The target is a DUF6891 domain-containing protein from Phycisphaerales.

Target sequence: MTKDHTTMTTPTTNTTPRSTPRMTPDEVRDAIRAAFRNLRGRGYFCRMNFTCCSTCAWYEVPEGRAGKVVFYHRQDAQHLAEDGCCMLGWSGDGQEICEALREAGLKVEWNGSSDTRIQVASH

Starting nanobody, numbered sequentially along the chain: QVQLQESGGGLVQAGGSLRLSCAASGIIFSDYILAWYRQTPGKQRERIAIIVNPSMIKYVDSVKGRFTISRDDAKNTMYLQMNSLIPEDTAVYYCNLRPKDSYGGKPFWGRGTQVTVSS

Structure prediction before any mutation:
């Protein structure tokens, strides 16, 4: 009776799927800075850590600049530092903003509505 | 469901006055920053006045001294008193509500009310 050929081969045990974070929170912040530099060149008022909260941020936007704006405030910055993602307050052309953010290497979540904030994160 | 209703627009002679109102239902008005915007054809919509509270009010230079924004949170209504109107004030006027808190609220826009100032 032929038995199955039994080979005592120990398979490599520590095979881990590739799950490497693409950017650290600091790298996400630096990508936001690069995107904001690009958007400022297109006439946007862009600020990081812009005041404590959304209320103060919208109030502090300079007169005449409220039509083209992108920012995150200090509360958003805390979420960025902790979770690697950040919600952006904005006005203007949402598609244009999202493209600048993607060009800087960010994952962008936005439903296409002027009524919602834009989220950025690592891929 | 949030509903915004603008009123008070119309035709007025130069030098005249109008009072715009924006009434809202389905929200707690005191949780919102309020603003008036205006737009002429072919131009970008311009924020002309913003009010957070009686101590935090701003105007663009072109309306300062002539227009007064106010809010009555008990009535869920915002106002724009427009005095000494000039033909350059002719535009569609929009009310805008933005939540004071950044967590999950969304802005609301009125449908607009036409103001026409004749010379």
């Amino acid at each position: 009776m032929t038995k199955d050929h039994t080979t005592m081969t120990t398979p490599t045990t520590n095979t881990t799927p590739r799950s490497t974070p693409r950017m650290t929170p600091d790298e996400v912040r630096d990508a936001i800075r690069a995107a904001f530099r690009n958007l400022r060149g297109r006439g946007y008022f862009c600020r990081m850590n812009f005041t404590c909260c959304s209320t103060c941020a919208w109030y502090e936007v300079p007169e005449g600049r409220a039509g083209k704006v992108v920012f995150y405030h200090r509360q958003d910055a805390q979420h960025l530092a902790e979770d690697g993602c950040c919600m952006l307050g904005w006005s203007g052309d949402g598609q244009e903003i999202c493209e600048a953010l993607r060009e800087a290497g960010l994952k962008v979540e936005w439903n296409g509505s002027s009524d919602t904030r834009i989220q950025v994160a690592s891929h | 469901q949030v509903q915004l209703q603008e009123s008070g627009g119309g035709l007025v002679q130069a030098g005249g006055s109008l009072r715009l109102s924006c009434a809202a239902s389905g929200i707690i008005f005191s949780d919102y920053i309020l603003a008036w915007y205006r737009q002429t054809p072919g131009k970008q919509r311009e924020r002309i006045a913003i009010i957070v509270n009686p101590s935090m009010i701003k105007y663009v230079d072109s309306v300062k001294g002539r227009f007064t924004i106010s809010r009555d949170d008990a009535k869920n209504t915002m106002y724009l008193q427009m005095n000494s109107l000039i033909p350059e004030d002719t535009a569609v006027y929009y009310c805008n509500l933005r939540p004071k808190d950044s967590y999950g609220g969304k802005p609301f826009w009125g449908r607009g009310t036409q103001v026409t100032v004749s010379s």

Every structure and binding outcome described here is computed, and none has been measured.

The first design makes the change V52I in CDR2, where the binder's Val52 rests against the target's Thr55 and Tyr59. Compared with the starting sequence, it produces much looser predicted binding. No reliable bound arrangement emerges. The extra carbon may crowd a snug spot in this version of the binder, so Val52 stays.

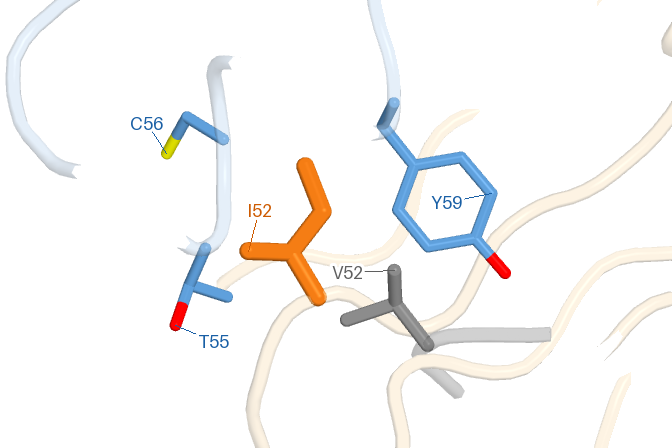
V52I beside the target's Thr55, Cys56 and Tyr59, with the old side chain gray, the new one orange and target residues blue. The close-ups each come from a single predicted structure, whose polar contacts are dashed; a bond that most other predictions lack is treated as absent in the text.

Change: I57F, at a CDR2 isoleucine that only grazes the target's Tyr59. Predicted effect on the binder's hold: far looser. The model cannot place the binder with confidence. So faint an original contact explains little, though a bulky ring could disturb the shape of CDR2.

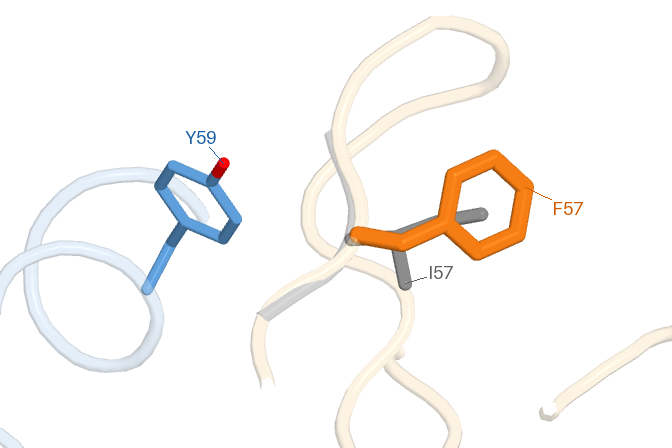
I57F laid onto the earlier design's pose, with the target's Tyr59.

R98L replaces a CDR3 arginine lying against the target's Trp58. Evaluation suggests poorer binding, and the complex has no dependable geometry. Arginine's long chain and flat, charged tip can lie along an aromatic ring, which the shorter leucine probably does less well.

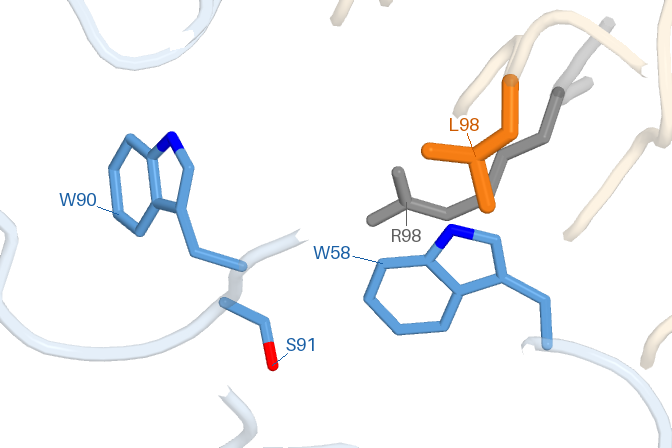
R98L with the target's Trp58, Trp90 and Ser91.

Next is Y59L, at the binder's own Tyr59, a CDR2 residue that brushes the target's Glu63. This binder is predicted to bind about as strongly as the running best. Leu59 makes no lasting contact, suggesting that the ring adds little to the interface. The change is not kept.

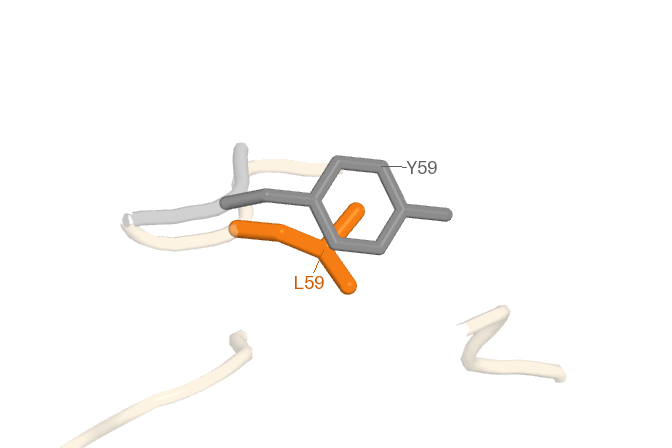
Y59L, with no target residue near enough to draw.

K58R alters a CDR2 lysine that hydrogen-bonds to the backbone of the target's Tyr59 and leans on both Tyr59 and Glu63. The sequence containing it is modelled to bind with roughly unchanged tightness. Arg58 preserves the Tyr59 interactions and trades Glu63 for a salt bridge to Glu60. Elsewhere, the binder's Lys100 and Ser102 stop packing against the target's Thr55 and His73, respectively. Either positive side chain seems to suit this acidic patch, and Lys58 stays.

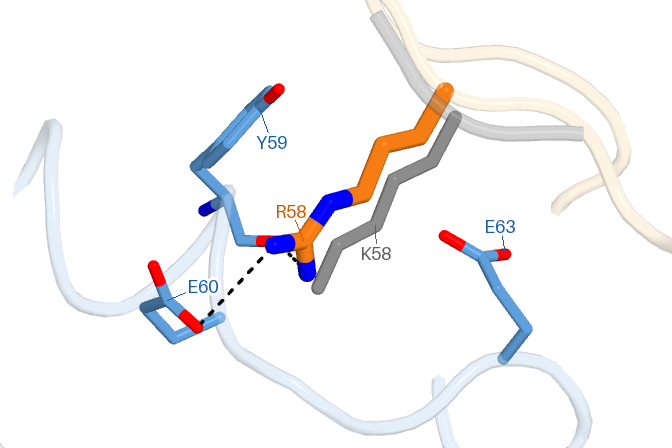
K58R with the target's Tyr59, Glu60 and Glu63.

The next design combines I50V, Y59E and K106H. In CDR2, Ile50 sits against the target's Trp58 and Tyr59, and the binder's Tyr59 skims Glu63; in CDR3, Lys106 meets the target's Asp115. Probably, these changes leave the binder binding far less tightly. No convincing complex forms. Valine may cover the aromatic pair less fully, and glutamate may repel the target's Glu63, but the individual effects cannot be separated.

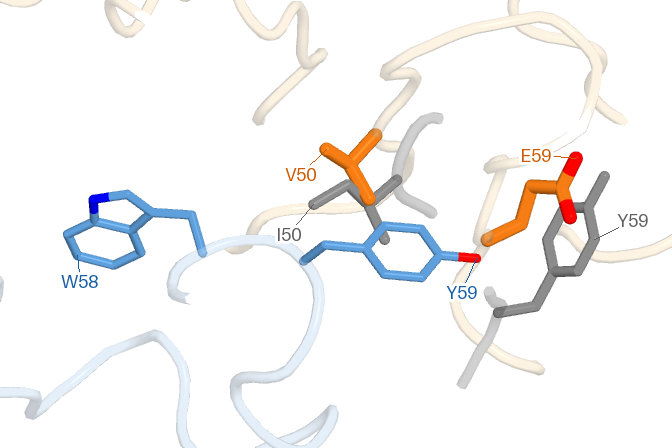
I50V and Y59E with the target's Trp58 and Tyr59.

I33W, P99V and D101S come together. Ile33 in CDR1 presses on the target's Thr55, while in CDR3 Pro99 lightly meets Ser54 and Thr55, and Asp101 grazes Thr55. Against the running best, the set produces much looser predicted binding, with no trustworthy placement. Tryptophan may be too large beside the target's helix, or losing proline may relax CDR3.

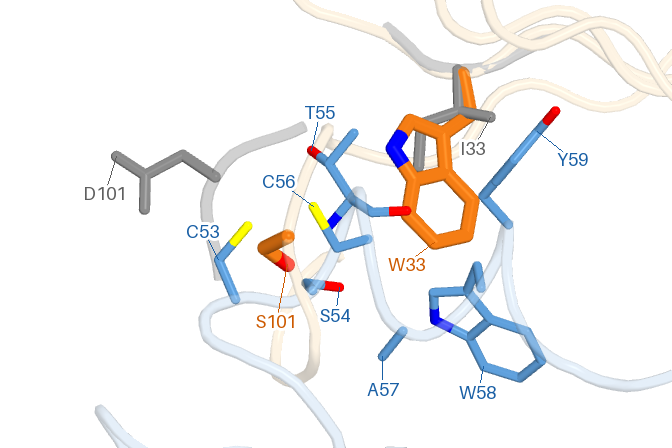
I33W and D101S laid onto the earlier design's pose, with the target's stretch from Cys53 to Tyr59.

Change: K106G, at the CDR3 lysine that lies against the target's Asp115. Computed effect on the binder's hold: far tighter. Gly106 only skims the target's Asp115, Thr116 and Arg117, but the binder's Arg98 gains a hydrogen bond to the backbone of Trp90, and its Pro107 now rests on Thr116. Packing is lost between the binder's Val52, Lys100 and Ser102 and the target's Tyr59, Thr55 and His73, respectively. Glycine's small size and flexibility likely let CDR3 settle against the target's loop. This design becomes the running best.

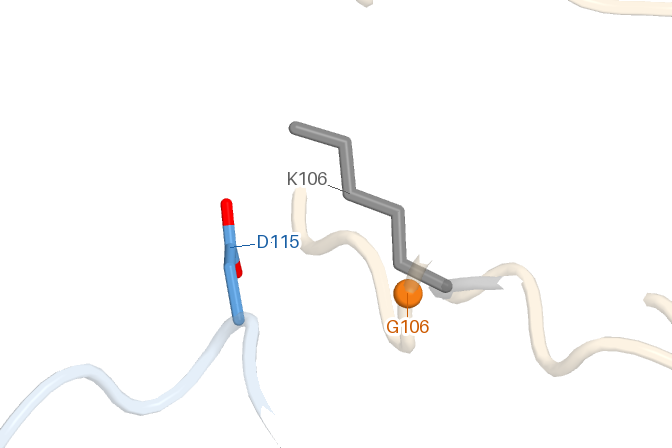
K106G with the target's Asp115.

I57L, G106Y and F108Y follow. Ile57 is in faint contact with the target's Tyr59, Gly106 skims the loop from Asp115 to Arg117, and Phe108 in CDR3 lies on Asp115. Evaluation suggests poorer binding. The backbone of Leu57 hydrogen-bonds to the target's Tyr59, Tyr106 rests on Thr116, and Tyr108 hardly reaches Asp115. The binder's Tyr103 also gains a hydrogen bond to the target's Asp76 and packing against Met87. These added contacts do not explain the decline, though giving up glycine may contribute.

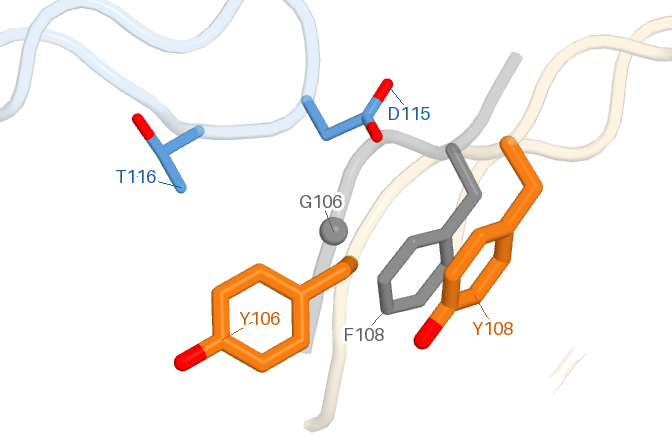
G106Y and F108Y with the target's Asp115 and Thr116.

The next design carries V52R, G106N and P107E. Val52 touches the target's Thr55, Gly106 lies lightly along the Asp115 loop, and Pro107 in CDR3 sits on Asp115 and Thr116. This binder is predicted to bind much more weakly than the running best, and its position on the target is unresolved. A long, charged arginine in a close packing site and an acid beside the target's Asp115 are both plausible causes, as is the loss of glycine.

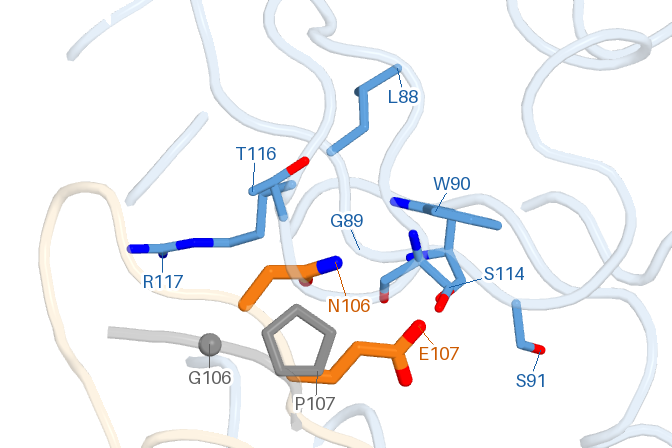
G106N and P107E laid onto the earlier design's pose, with target residues including Trp90, Ser114, Thr116 and Arg117.

R98L, G106P and P107Y all fall in CDR3. Arg98 lies on the target's Trp58 and bonds to the Trp90 backbone, Gly106 brushes the Asp115 loop, and Pro107 contacts Asp115 and Thr116. The sequence containing them is modelled to bind more loosely. Leu98 still meets Trp58 but cannot supply the hydrogen bond. Pro106 rests on Asp115, while Tyr107 lies against Asp115 and Arg117 and forms a backbone-to-backbone hydrogen bond with Asp115. The binder's Ile33 loses its packing on the target's Trp58, and its Trp109 loses a backbone hydrogen bond to Asp115. The result fits the earlier cost of R98L, although a stiffer position 106 could also matter.

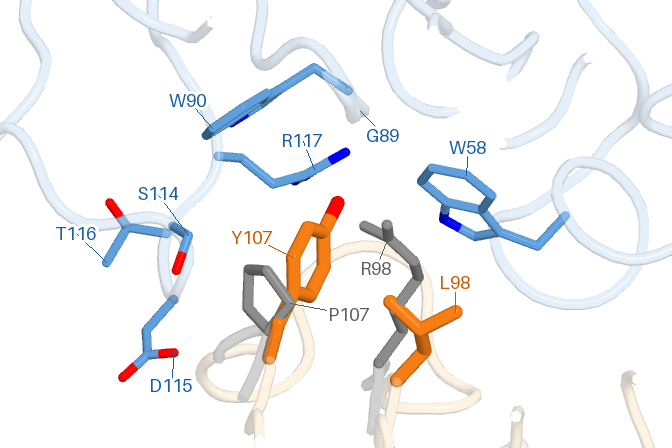
P107Y and R98L with target residues including Trp58, Trp90, Asp115 and Arg117.

S55T, D101V and G104S are next. Ser55 in CDR2 grazes the target's Tyr59; in CDR3, Asp101 grazes the target's Arg117, to which the backbone of Gly104 hydrogen-bonds. Probably, these changes leave the binder binding about as tightly. None of the new residues keeps a persistent contact, so the old interactions appear dispensable. The changes are not carried forward.

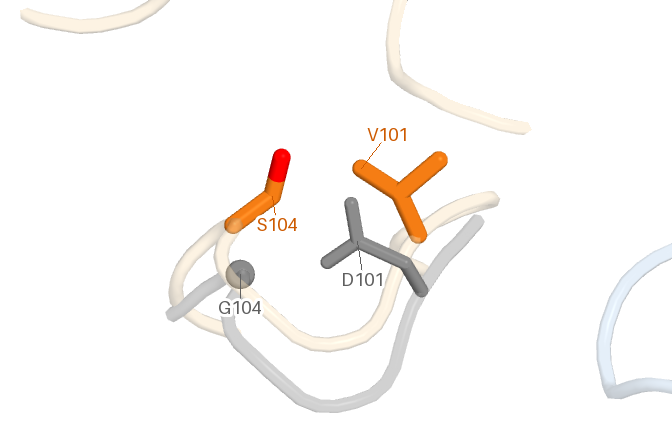
G104S and D101V, with no target residue near enough to draw.

Another design joins V52I, K100H and G105P. Val52 rests on the target's Thr55; in CDR3, Lys100 only brushes the target's Ser54 and Thr55, and Gly105 has no regular contact. Compared with the running best, the combination produces tighter predicted binding. Ile52 reaches both Thr55 and Tyr59, and His100 packs against Thr55 and hydrogen-bonds to it. Pro105 stays clear of the target but may steady the loop. No single change can take the credit, and since V52I alone fared badly in the starting sequence, its effect seems to depend on its surroundings. All three are kept in the new running best.

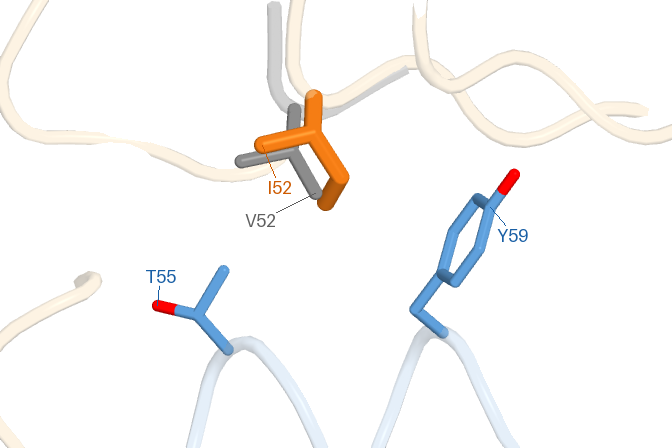
V52I with the target's Thr55 and Tyr59.

Change: G106E, where glycine lightly touches the target's Asp115 and Arg117. Predicted effect on the binder's hold: far looser. No credible bound structure results. Glutamate likely crowds a place where even lysine fared worse than glycine, and it brings negative charge close to Asp115.

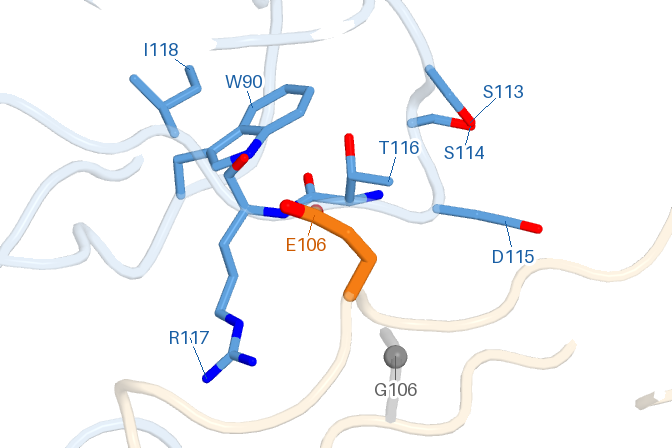
G106E laid onto the earlier design's pose, with target residues including Trp90, Asp115, Thr116 and Arg117.

I33N, D101E and G106Y are tried together. Ile33 sits against the target's Thr55 and Trp58, Asp101 skims Arg117, and Gly106 skims Asp115 and Arg117. Evaluation suggests much poorer binding, and the binder finds no settled position. Polar asparagine may be a poor partner for the target's Trp58, and tyrosine again adds bulk at 106, but neither is tested alone.

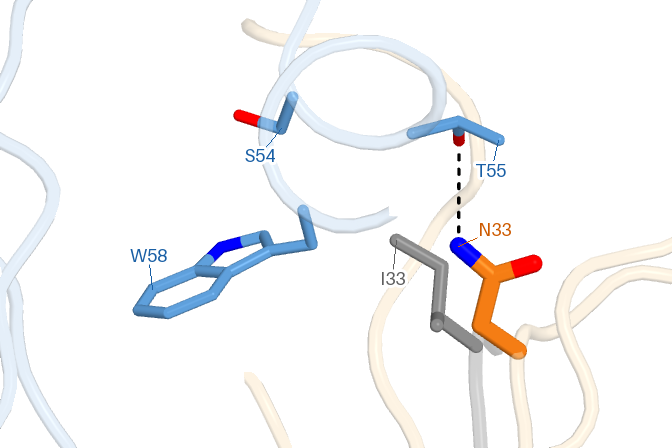
I33N with the target's Ser54, Thr55 and Trp58.

The best design overall carries V52I, K100H, G105P and K106G. It is predicted to bind far better than the start, with moderate confidence in the modelled interface.

Final sequence: QVQLQESGGGLVQAGGSLRLSCAASGIIFSDYILAWYRQTPGKQRERIAIIINPSMIKYVDSVKGRFTISRDDAKNTMYLQMNSLIPEDTAVYYCNLRPHDSYGPGPFWGRGTQVTVSS

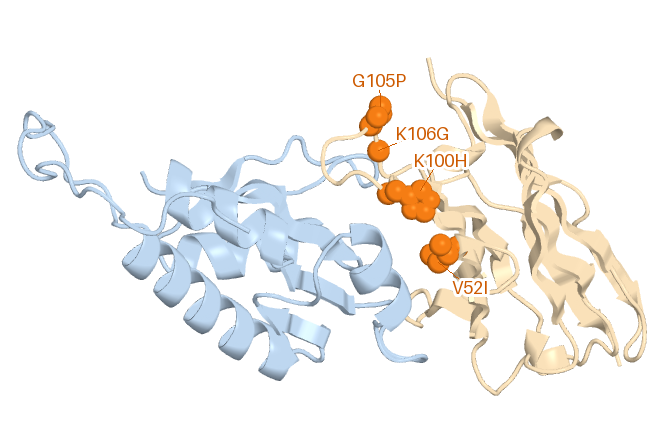
The whole final complex, with the target pale blue, the binder pale orange and side chains that differ from the start as orange spheres.

On the target's helix bearing Thr55, Trp58 and Tyr59, the predictions favor medium-sized hydrophobic side chains at binder positions 33, 50 and 52, supported by Met56. Position 52 is sensitive, with isoleucine succeeding only alongside other changes. The binder's His100 offers Thr55 a polar partner, and its Arg98 is preferred over leucine for lying on Trp58 and bonding to the Trp90 backbone. Near the target's Glu60 and Glu63, positive residues fit: lysine or arginine at binder position 58, and the framework's Arg47, which pairs with Glu63 and bonds to the backbone of Trp58 and Val61.

At the target's loop from Ser114 to Arg117, the predictions most clearly favor glycine at binder position 106, with Pro107 and Trp109 making close contact. The binder's Ser102 and Tyr103 extend the interface to the target's His73, His79 and Met87, while binder positions 55, 59, 101 and 104 tolerate some substitution. The predictions argue against a side chain at 106, especially glutamate, against phenylalanine at 57 and, less certainly because they came with other changes, against very large or polar residues at 33 and 52.